# Redesigning a Minibinder Against a Bacterial Fic Protein

The most distinctive residue at this site is an arginine of the target, set where a loop gives way to a helix. It offers a long, positively charged side chain that acidic groups can pair with and flat rings can lie against. The target is the "filamentation induced by cAMP" protein Fic, from Bacillota, and the binder is a small helical protein. Poses and binding verdicts alike are computed, and no experiment stands behind them.

Target sequence: MSIKFATKLQIILKGIDDENARRYRKEKVVISGAEHIPPNPIKISEQMEELINWYYEAGQDLHSVERAAKLHTDLVKIHPFIDGNGRTARVLLNFELMKDDYPIVIIKNEDRVRYYEALDKAHITEDYNDFIKLIVEASNRSLDLYLDLI

Starting binder: QEEEEAEEAMQMGLQLAILLKYLLEDADFDDDNDEEFKKIAIEASEAAKAFMNDPSPEGFKKILSVLKQGDSPEFELFYALFEDVLDEIIRSQ

Here is the predicted structure of the unmutated complex.
Amino acid sequence: MSIKFATKLQIILKGIDDENARRYRKEKVVISGAEHIPPNPIKISEQMEELINWYYEAGQDLHSVERAAKLHTDLVKIHPFIDGNGRTARVLLNFELMKDDYPIVIIKNEDRVRYYEALDKAHITEDYNDFIKLIVEASNRSLDLYLDLI
Amino acid sequence: QEEEEAEEAMQMGLQLAILLKYLLEDADFDDDNDEEFKKIAIEASEAAKAFMNDPSPEGFKKILSVLKQGDSPEFELFYALFEDVLDEIIRSQ
Repeated sequence: MSIKFATKLQIILKGIDDENARRYRKEKVVISGAEHIPPNPIKISEQMEELINWYYEAGQDLHSVERAAKLHTDLVKIHPFIDGNGRTARVLLNFELMKDDYPIVIIKNEDRVRYYEALDKAHITEDYNDFIKLIVEASNRSLDLYLDLI
Repeated sequence: QEEEEAEEAMQMGLQLAILLKYLLEDADFDDDNDEEFKKIAIEASEAAKAFMNDPSPEGFKKILSVLKQGDSPEFELFYALFEDVLDEIIRSQ
């Protein structure tokens, strides 16, 4: 499973450019309450390609949690889609964590302010520590959730 | 060995179903107004919950059929992984 799962994720990130590129926004956007301003639409394809290349290259040198956090956060930084950027990023975060056998992460509404503040800090300063701390804490809560469901 | 692979694939399927269920509960997190997404996500969450209560390849196929109705990056990502897990489950039986 792990080899096939990893290959499938890599194919999705690299080989679906045409399918996901058709969903790329064509308008400039701002993120409410954030200092970071996403790129002009004409640069989205280039920046998405750079993100995917990073994932297959330098990203593989990172610890799994760091790689997953950067994958999520840099996707949101580009903000490529009209809608669903945050949800797509959270899905990719979890698929990367699951690939390496980490618990899933569910970020709840009570963490919303902290989540957006950590993302904006990472987008502006490239300091992902606050976001990574949030991910680790949310992962611990997911373990408690599994225990309650049993 | 093939039984171990089937069990591992079913466990991966359960983890994906749990994640899918909670993704819907996050739908209002980003102030998202996409009603088509929410409609399909509700149906997908219900299918995932049913699968979690009674895991089976048929329940997994139901999840896939719902995900295929959506036209969004997250549904395509889920579909691709669920399909791969289903293929592994079937191959191992």

The arginine is the target's Arg87. In the starting pose the binder's Asp32 and Glu74 form salt bridges with it, and the binder's Phe37 rests on it. Nearby, the binder's Phe29 lies among the target's Arg90, Arg112, Tyr115 and Tyr116. Further along, binder helices 1 and 4 cover a greasy surface that includes the target's Phe5, Ile12, Val91, Phe95 and Met98. Each mutant below is compared with the incumbent, the best design so far.

1. Predicted binding verdict, Phe29Ser with Val85Trp in the binder: worsened. The incumbent stays. Phe29, on helix 1, touches the target's Arg90, Lys108, Asn109, Arg112, Tyr115 and Tyr116, and its backbone hydrogen-bonds to Arg112. Ser29 keeps none of this. On helix 4, Trp85 gains the target's Met98. A likely reason is that serine is too small to replace the ring, though the two mutations are not separated.

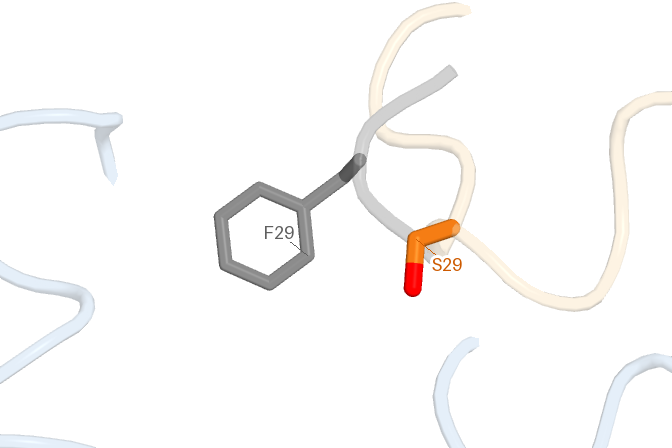
Close-up of Phe29Ser, old side chain gray and new one orange, with the old binder laid onto the new pose; target residues are blue in these close-ups, but none is near enough to be drawn here. These views use one predicted model apiece and draw its polar contacts as dashes; the discussion ignores those that don't recur across predictions.

2. The Leu81Ile, Asp84Trp mutant is predicted to bind about as strongly as the incumbent, which stays. Both positions are on helix 4. Ile81 still rests on the target's Phe5 and Phe95, and Trp84 now reaches the same pair, where Asp84 made only marginal contact with Phe5. Elsewhere the binder loses polar links from Phe29's backbone to Arg112, from Asp30 to Tyr116 and from Asp71 to Arg22. Perhaps the added aromatic contact and the lost polar links offset each other.

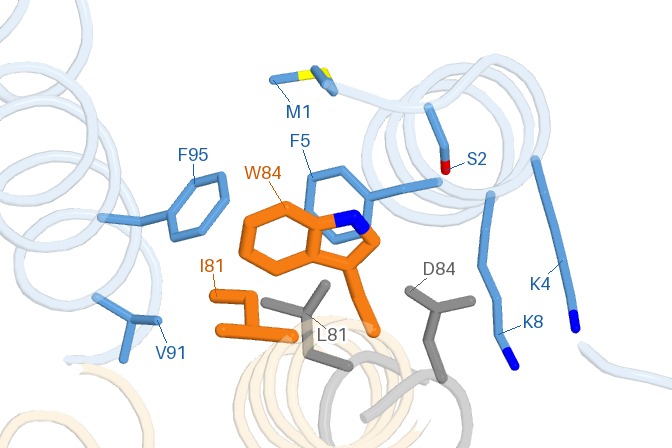
Close-up of Leu81Ile and Asp84Trp, with the target's Met1, Ser2, Lys4, Phe5, Lys8, Val91 and Phe95.

3. In our computational screen, Asp34Gly with Glu74His is predicted to weaken binding, so the incumbent stays. Asp34, in a loop, sits near the target's Asp83, a like charge that Gly34 removes. On helix 4, Glu74 has a salt bridge with the target's Arg87 and a hydrogen bond to Thr88. His74 gives up both but still touches those residues, along with Gly84. The binder's Asp71 also loses its salt bridge with Arg22. These contacts do not settle which change matters.

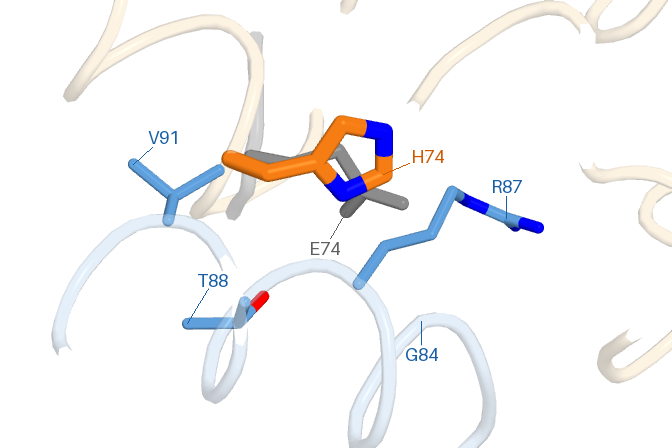
Close-up of Glu74His, with the target's Gly84, Arg87, Thr88 and Val91.

4. Predicted binding verdict, Glu76Leu with Phe78Leu in the binder: steady. The incumbent stays. On helix 4, Glu76 pairs with the target's Arg22 and Arg23 but also sits close to its Glu19, a like charge. Leu76 has only a marginal contact with Ile12. Leu78 keeps Val91 and loses Phe95, while the binder's Asp87 gains a salt bridge with Lys4. Losing repulsion from Glu19 may help pay for the lost arginine pairing.

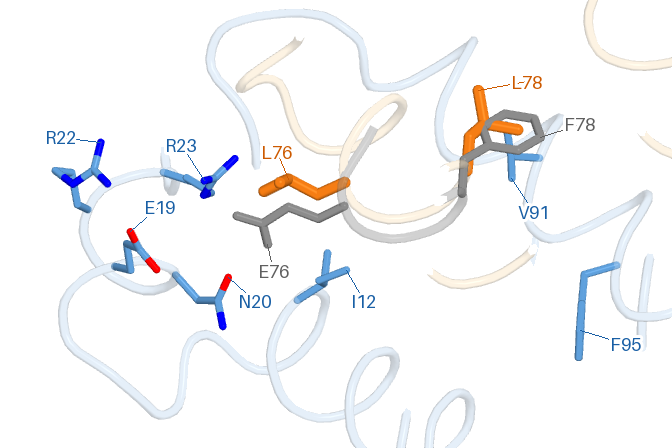
Close-up of Glu76Leu and Phe78Leu, with the target's Ile12, Glu19, Asn20, Arg22, Arg23, Val91 and Phe95.

5. The Leu77Lys, Asp84Lys mutant is predicted to bind less strongly than the incumbent, which stays. Leu77, on helix 4, rests on the target's Ile12, Val91 and Leu92. Lys77 keeps only Leu92 of these, adding Ile16, Thr88 and a hydrogen bond to Asn20. Lys84 touches the target's Ile11 and Ile12, and the binder's Glu88 gains a salt bridge with Lys8. A plausible reason is that a charged side chain suits the greasy surface under position 77 poorly.

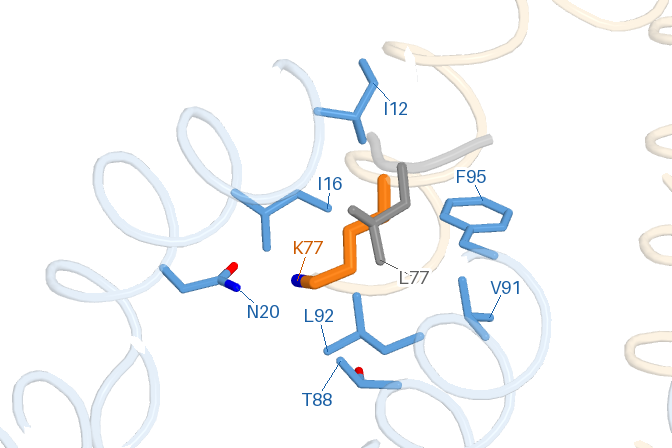
Close-up of Leu77Lys, with the target's Ile12, Ile16, Asn20, Thr88, Val91, Leu92 and Phe95.

6. In our computational screen, Tyr22Asn with Ala27Asp is predicted to leave binding unchanged, and the incumbent stays. Both positions are on helix 1. Tyr22 touches the target's Ile106 and Leu145; Asn22 keeps only Ile106. Asp27 gains a hydrogen bond to the target's Asn109, which the binder's Phe29 no longer touches, and the binder's Leu19 picks up Ile104. The new contacts may make up for the smaller side chain at position 22.

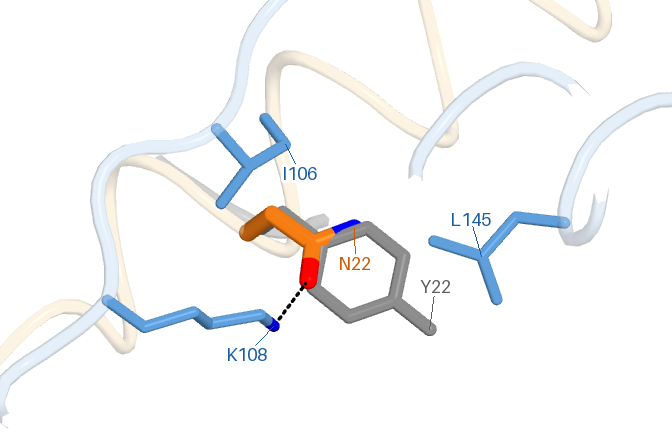
Close-up of Tyr22Asn, with the target's Ile106, Lys108 and Leu145.

7. Predicted binding verdict, Ser72Trp with Leu77Ser in the binder: worsened. The incumbent stays. In its loop, Trp72 makes no more of the target's Arg23 than Ser72 did, a marginal contact in both cases. On helix 4, Ser77 has only slight contact with Ile12, Ile16, Val91 and Phe95, where Leu77 sat firmly on Ile12, Val91 and Leu92. The binder's Phe29 also loses Tyr116. Serine is probably too small and polar to fill leucine's place.

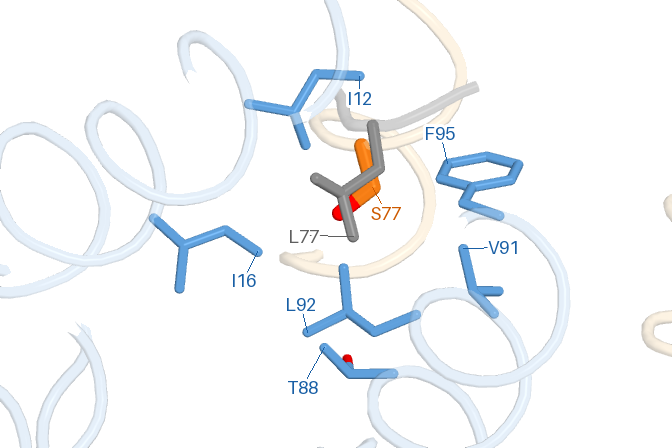
Close-up of Leu77Ser, with the target's Ile12, Ile16, Thr88, Val91, Leu92 and Phe95.

8. The Phe29Glu, Glu74Ser mutant is predicted to bind less strongly than the incumbent, which stays. On helix 1, Glu29 retains just a slight contact with the target's Tyr116 from all that Phe29 held. On helix 4, Ser74 still touches Arg87 but loses the salt bridge and the hydrogen bond to Thr88. The binder's Asp30 and Asp71 also lose polar links, to Tyr116 and Arg22, while its Asp31 gains Gly84. The lost aromatic ring is a likely contributor, though Glu74Ser may share the blame.

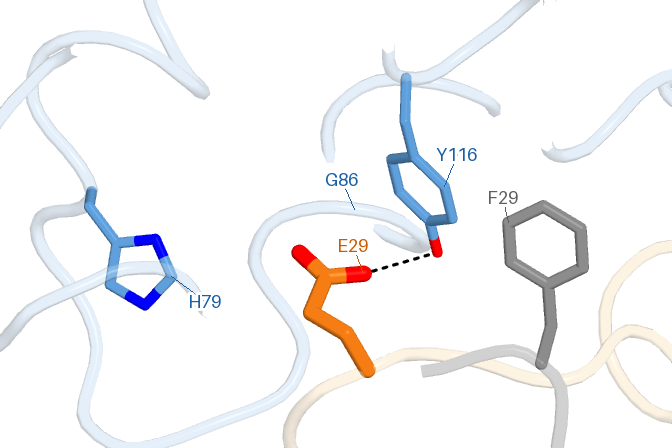
Close-up of Phe29Glu, with the old binder laid onto the new pose and the target's His79, Gly86 and Tyr116.

9. In our computational screen, Glu8Asp with Leu23Phe is predicted to leave binding unchanged, so the incumbent stays. Both positions are on helix 1. Asp8, one carbon shorter, loses Glu8's contact with the target's Met1. Phe23 keeps Leu23's contact with Val91 and adds Arg87. The binder's Asp71 loses its salt bridge with Arg22. The gain at position 23 may simply be offset by these losses.

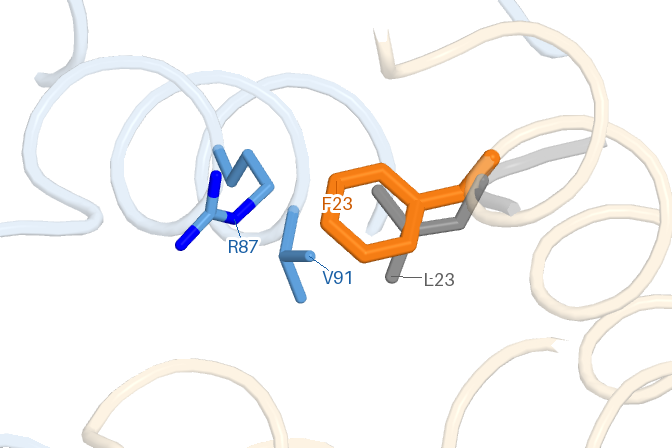
Close-up of Leu23Phe, with the target's Arg87 and Val91.

10. Predicted binding verdict, Asp30Glu with Pro73Trp in the binder: worsened. The incumbent stays. On helix 1, Glu30 keeps the salt bridge with the target's Arg90 but loses the hydrogen bond to Tyr116. On helix 4, Pro73 touches Arg23 and Phe81, whereas Trp73 gives up both for Ile12. The binder's Phe29 loses Tyr116 and its Asp71 loses the salt bridge with Arg22. Tryptophan may be too bulky for position 73, but the effects are not separated.

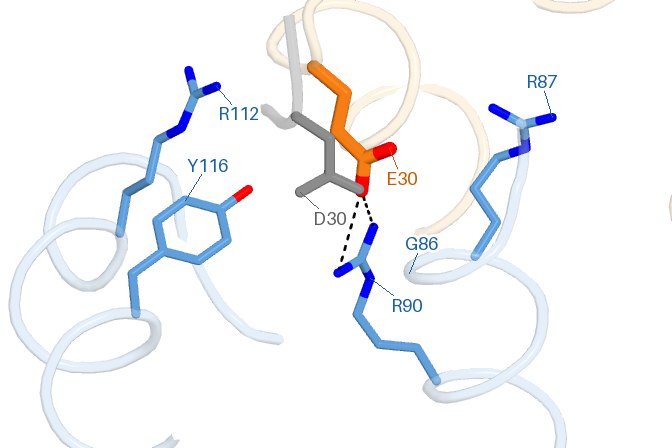
Close-up of Asp30Glu, with the target's Gly86, Arg87, Arg90, Arg112 and Tyr116.

11. The Ala9Asp, Glu76Phe mutant is predicted to bind about as strongly as the incumbent, which stays. Position 9, on helix 1, has no lasting contact with the target before or after. On helix 4, Phe76 lies against the target's Glu19, giving up the salt bridges of Glu76 with Arg22 and Arg23. The binder's Met12 gains Met1. As with Leu76, removing a negative charge near Glu19 may balance the lost pairing.

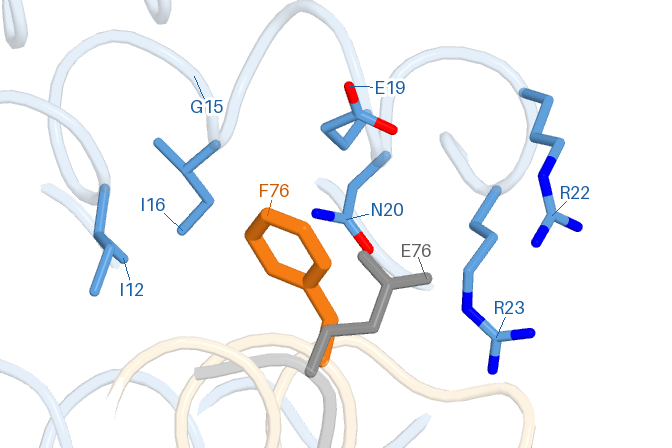
Close-up of Glu76Phe, with the target's Ile12, Gly15, Ile16, Glu19, Asn20, Arg22 and Arg23.

12. In our computational screen, Asp32Tyr with Glu74Pro is predicted to leave binding unchanged, and the incumbent stays. Both mutations remove a salt bridge with the target's Arg87. Tyr32, in its loop, makes no lasting contact, while Pro74, on helix 4, still touches Arg87 and adds Gly84. Asp32 also sat close to the target's Asp83, so relief from that repulsion may offset part of the loss.

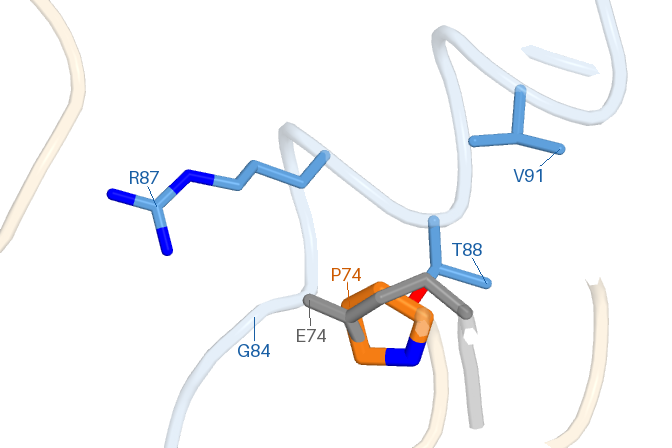
Close-up of Glu74Pro, with the target's Gly84, Arg87, Thr88 and Val91.

13. Predicted binding verdict, Asp31Ser with Ser72Gly in the binder: steady. The incumbent stays. Both positions are in loops. Asp31 has only a slight contact with the target's Arg112, while Ser31 hydrogen-bonds to Arg87. Gly72 remains at the margin of Arg23, as Ser72 was. The binder's Glu74 gains a backbone hydrogen bond to Thr88. The contacts do not show why these gains bring no predicted benefit.

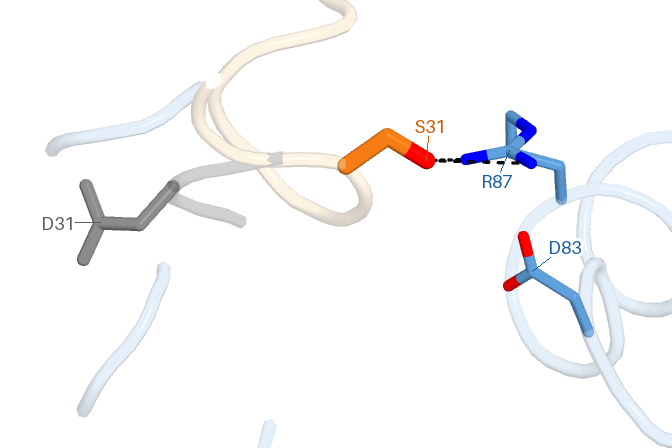
Close-up of Asp31Ser, with the old binder laid onto the new pose and the target's Asp83 and Arg87.

14. The Ile18Val, Pro73Ile mutant is predicted to bind more strongly than the incumbent and replaces it, so Val18 and Ile73 are carried forward. On helix 1, Val18 keeps the target's Ile104 and exchanges Tyr146 for Leu149. On helix 4, Ile73 touches Arg23 and Phe81, just as Pro73 did. Isoleucine's greasy side chain may suit Phe81, but the contacts change little and do not fully explain the gain.

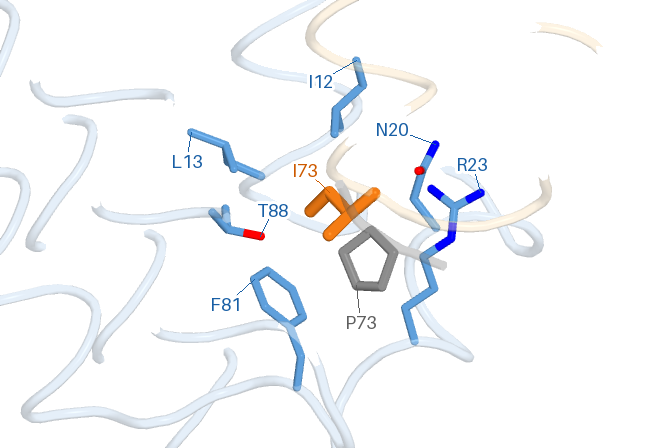
Close-up of Pro73Ile, with the target's Ile12, Leu13, Asn20, Arg23, Phe81 and Thr88.

15. In our computational screen, Asp32Val with Asp84Glu is predicted to leave binding unchanged, so the incumbent stays. In its loop, Val32 loses the salt bridge with the target's Arg87, along with the repulsion from Asp83. On helix 4, the incumbent's Asp84 hydrogen-bonds to the target's Ser2; Glu84 trades this for contact with Phe5. The binder's Met12 gains Met98. As with Tyr32, lost attraction and lost repulsion may roughly cancel.

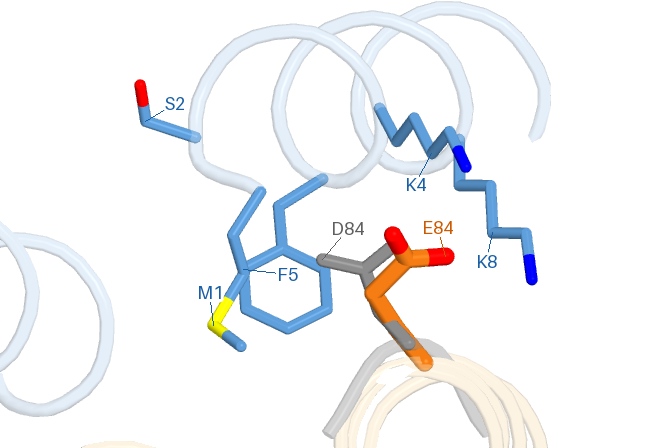
Close-up of Asp84Glu, with the target's Met1, Ser2, Lys4, Phe5 and Lys8.

16. Predicted binding verdict, Tyr22Thr with Asp71Glu in the binder: steady. The incumbent stays. On helix 1, Thr22 keeps the target's Ile106 and loses Leu145. In its loop, Asp71 has a salt bridge with Arg23 but lies near Glu19, a like charge. Glu71 has neither, and its backbone hydrogen-bonds to Arg23 instead. That new link may make up for the old one.

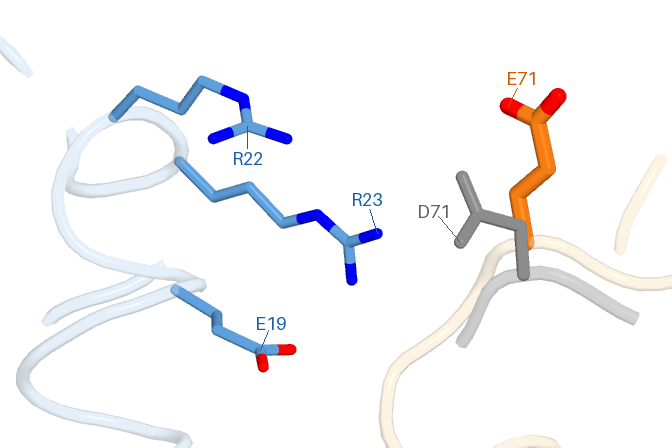
Close-up of Asp71Glu, with the target's Glu19, Arg22 and Arg23.

17. The Met12Arg, Tyr22Gln mutant is predicted to bind more strongly than the incumbent and replaces it, so Arg12 and Gln22 join Val18 and Ile73. Both new residues are on helix 1. Arg12, like Met12, only grazes the target's Met98. Gln22 keeps Ile106 and loses Leu145, and the binder's Leu19 gains Ile104. Asn22 came with the same exchange but no predicted gain, so these contacts do not explain the improvement.

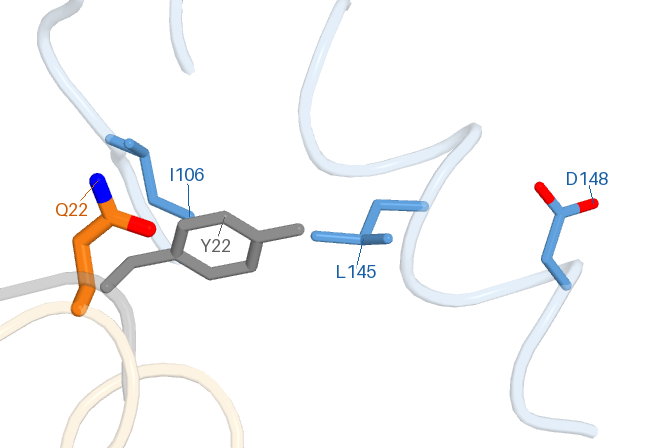
Close-up of Tyr22Gln, with the target's Ile106, Leu145 and Asp148.

18. In our computational screen, Gln15Ile with Asp84Glu is predicted to strengthen binding, and the mutant becomes the incumbent. On helix 1, Ile15 keeps the target's Met98 and Tyr146 and adds Ile104. On helix 4, Glu84 exchanges a hydrogen bond to Ser2 for contact with Lys4 and Lys8. The binder's Arg12 gains Phe5, Leu14 gains Leu149, and Val18 trades Ile104 for Leu145, while Gln11 loses a hydrogen bond to Tyr146. A greasy side chain at position 15 probably suits these neighbors better, though Glu84 may contribute.

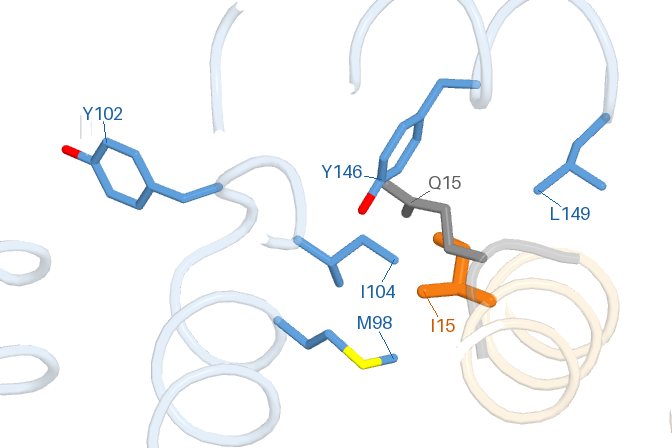
Close-up of Gln15Ile, with the target's Met98, Tyr102, Ile104, Tyr146 and Leu149.

This last mutant is the best design overall, and its predicted binding is far better than that of the start. It carries Arg12, Ile15, Val18, Gln22, Ile73 and Glu84.

Final binder: QEEEEAEEAMQRGLILAVLLKQLLEDADFDDDNDEEFKKIAIEASEAAKAFMNDPSPEGFKKILSVLKQGDSIEFELFYALFEEVLDEIIRSQ

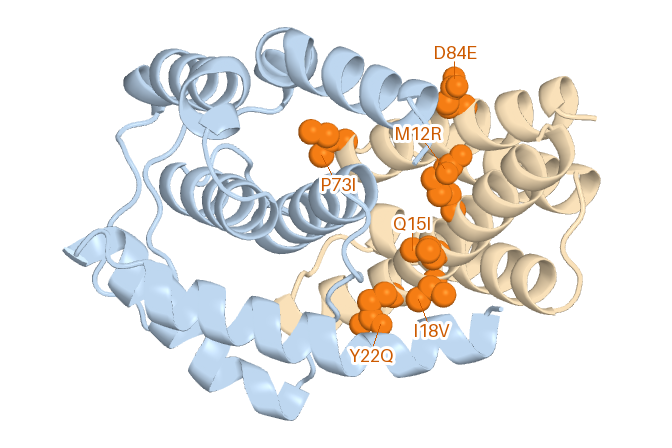
The whole final complex, target pale blue and binder pale orange, with the side chains that differ from the start shown as orange spheres.

What does this target want from a binder? The predictions favor a large aromatic residue at binder position 29, among the target's Arg90, Arg112, Tyr115 and Tyr116. Serine and glutamate there both accompany weaker predicted binding, each alongside a second mutation. They also favor a greasy side chain at position 77, against Val91 and Leu92; lysine and serine both fare worse, again in company.

Along helix 1, isoleucine at 15 and valine at 18 appear to suit the greasy patch around Met98, Ile104 and Leu149, though each arrived with a partner. Position 22 is more forgiving: asparagine and threonine hold steady, and glutamine belongs to an improved pair. At position 73, isoleucine looks better than tryptophan, though neither was tried alone.

Charge calls for more caution. Aspartate at 30 can pair with Arg90 and Tyr116, and its one replacement, glutamate, appears in a weaker mutant. Near Lys4 and Lys8, glutamate at 84 is a sensible choice, but it accompanies one steady result and one gain. Acidic residues at 32 and 76 seem dispensable, perhaps because Asp83 and Glu19 repel them. Position 74 stays unresolved: histidine and serine occur in weaker mutants, proline in a steady one.

What the predictions advise against, then, is a small or charged residue at 29, a polar or charged one at 77, and reliance on any single salt bridge to Arg87.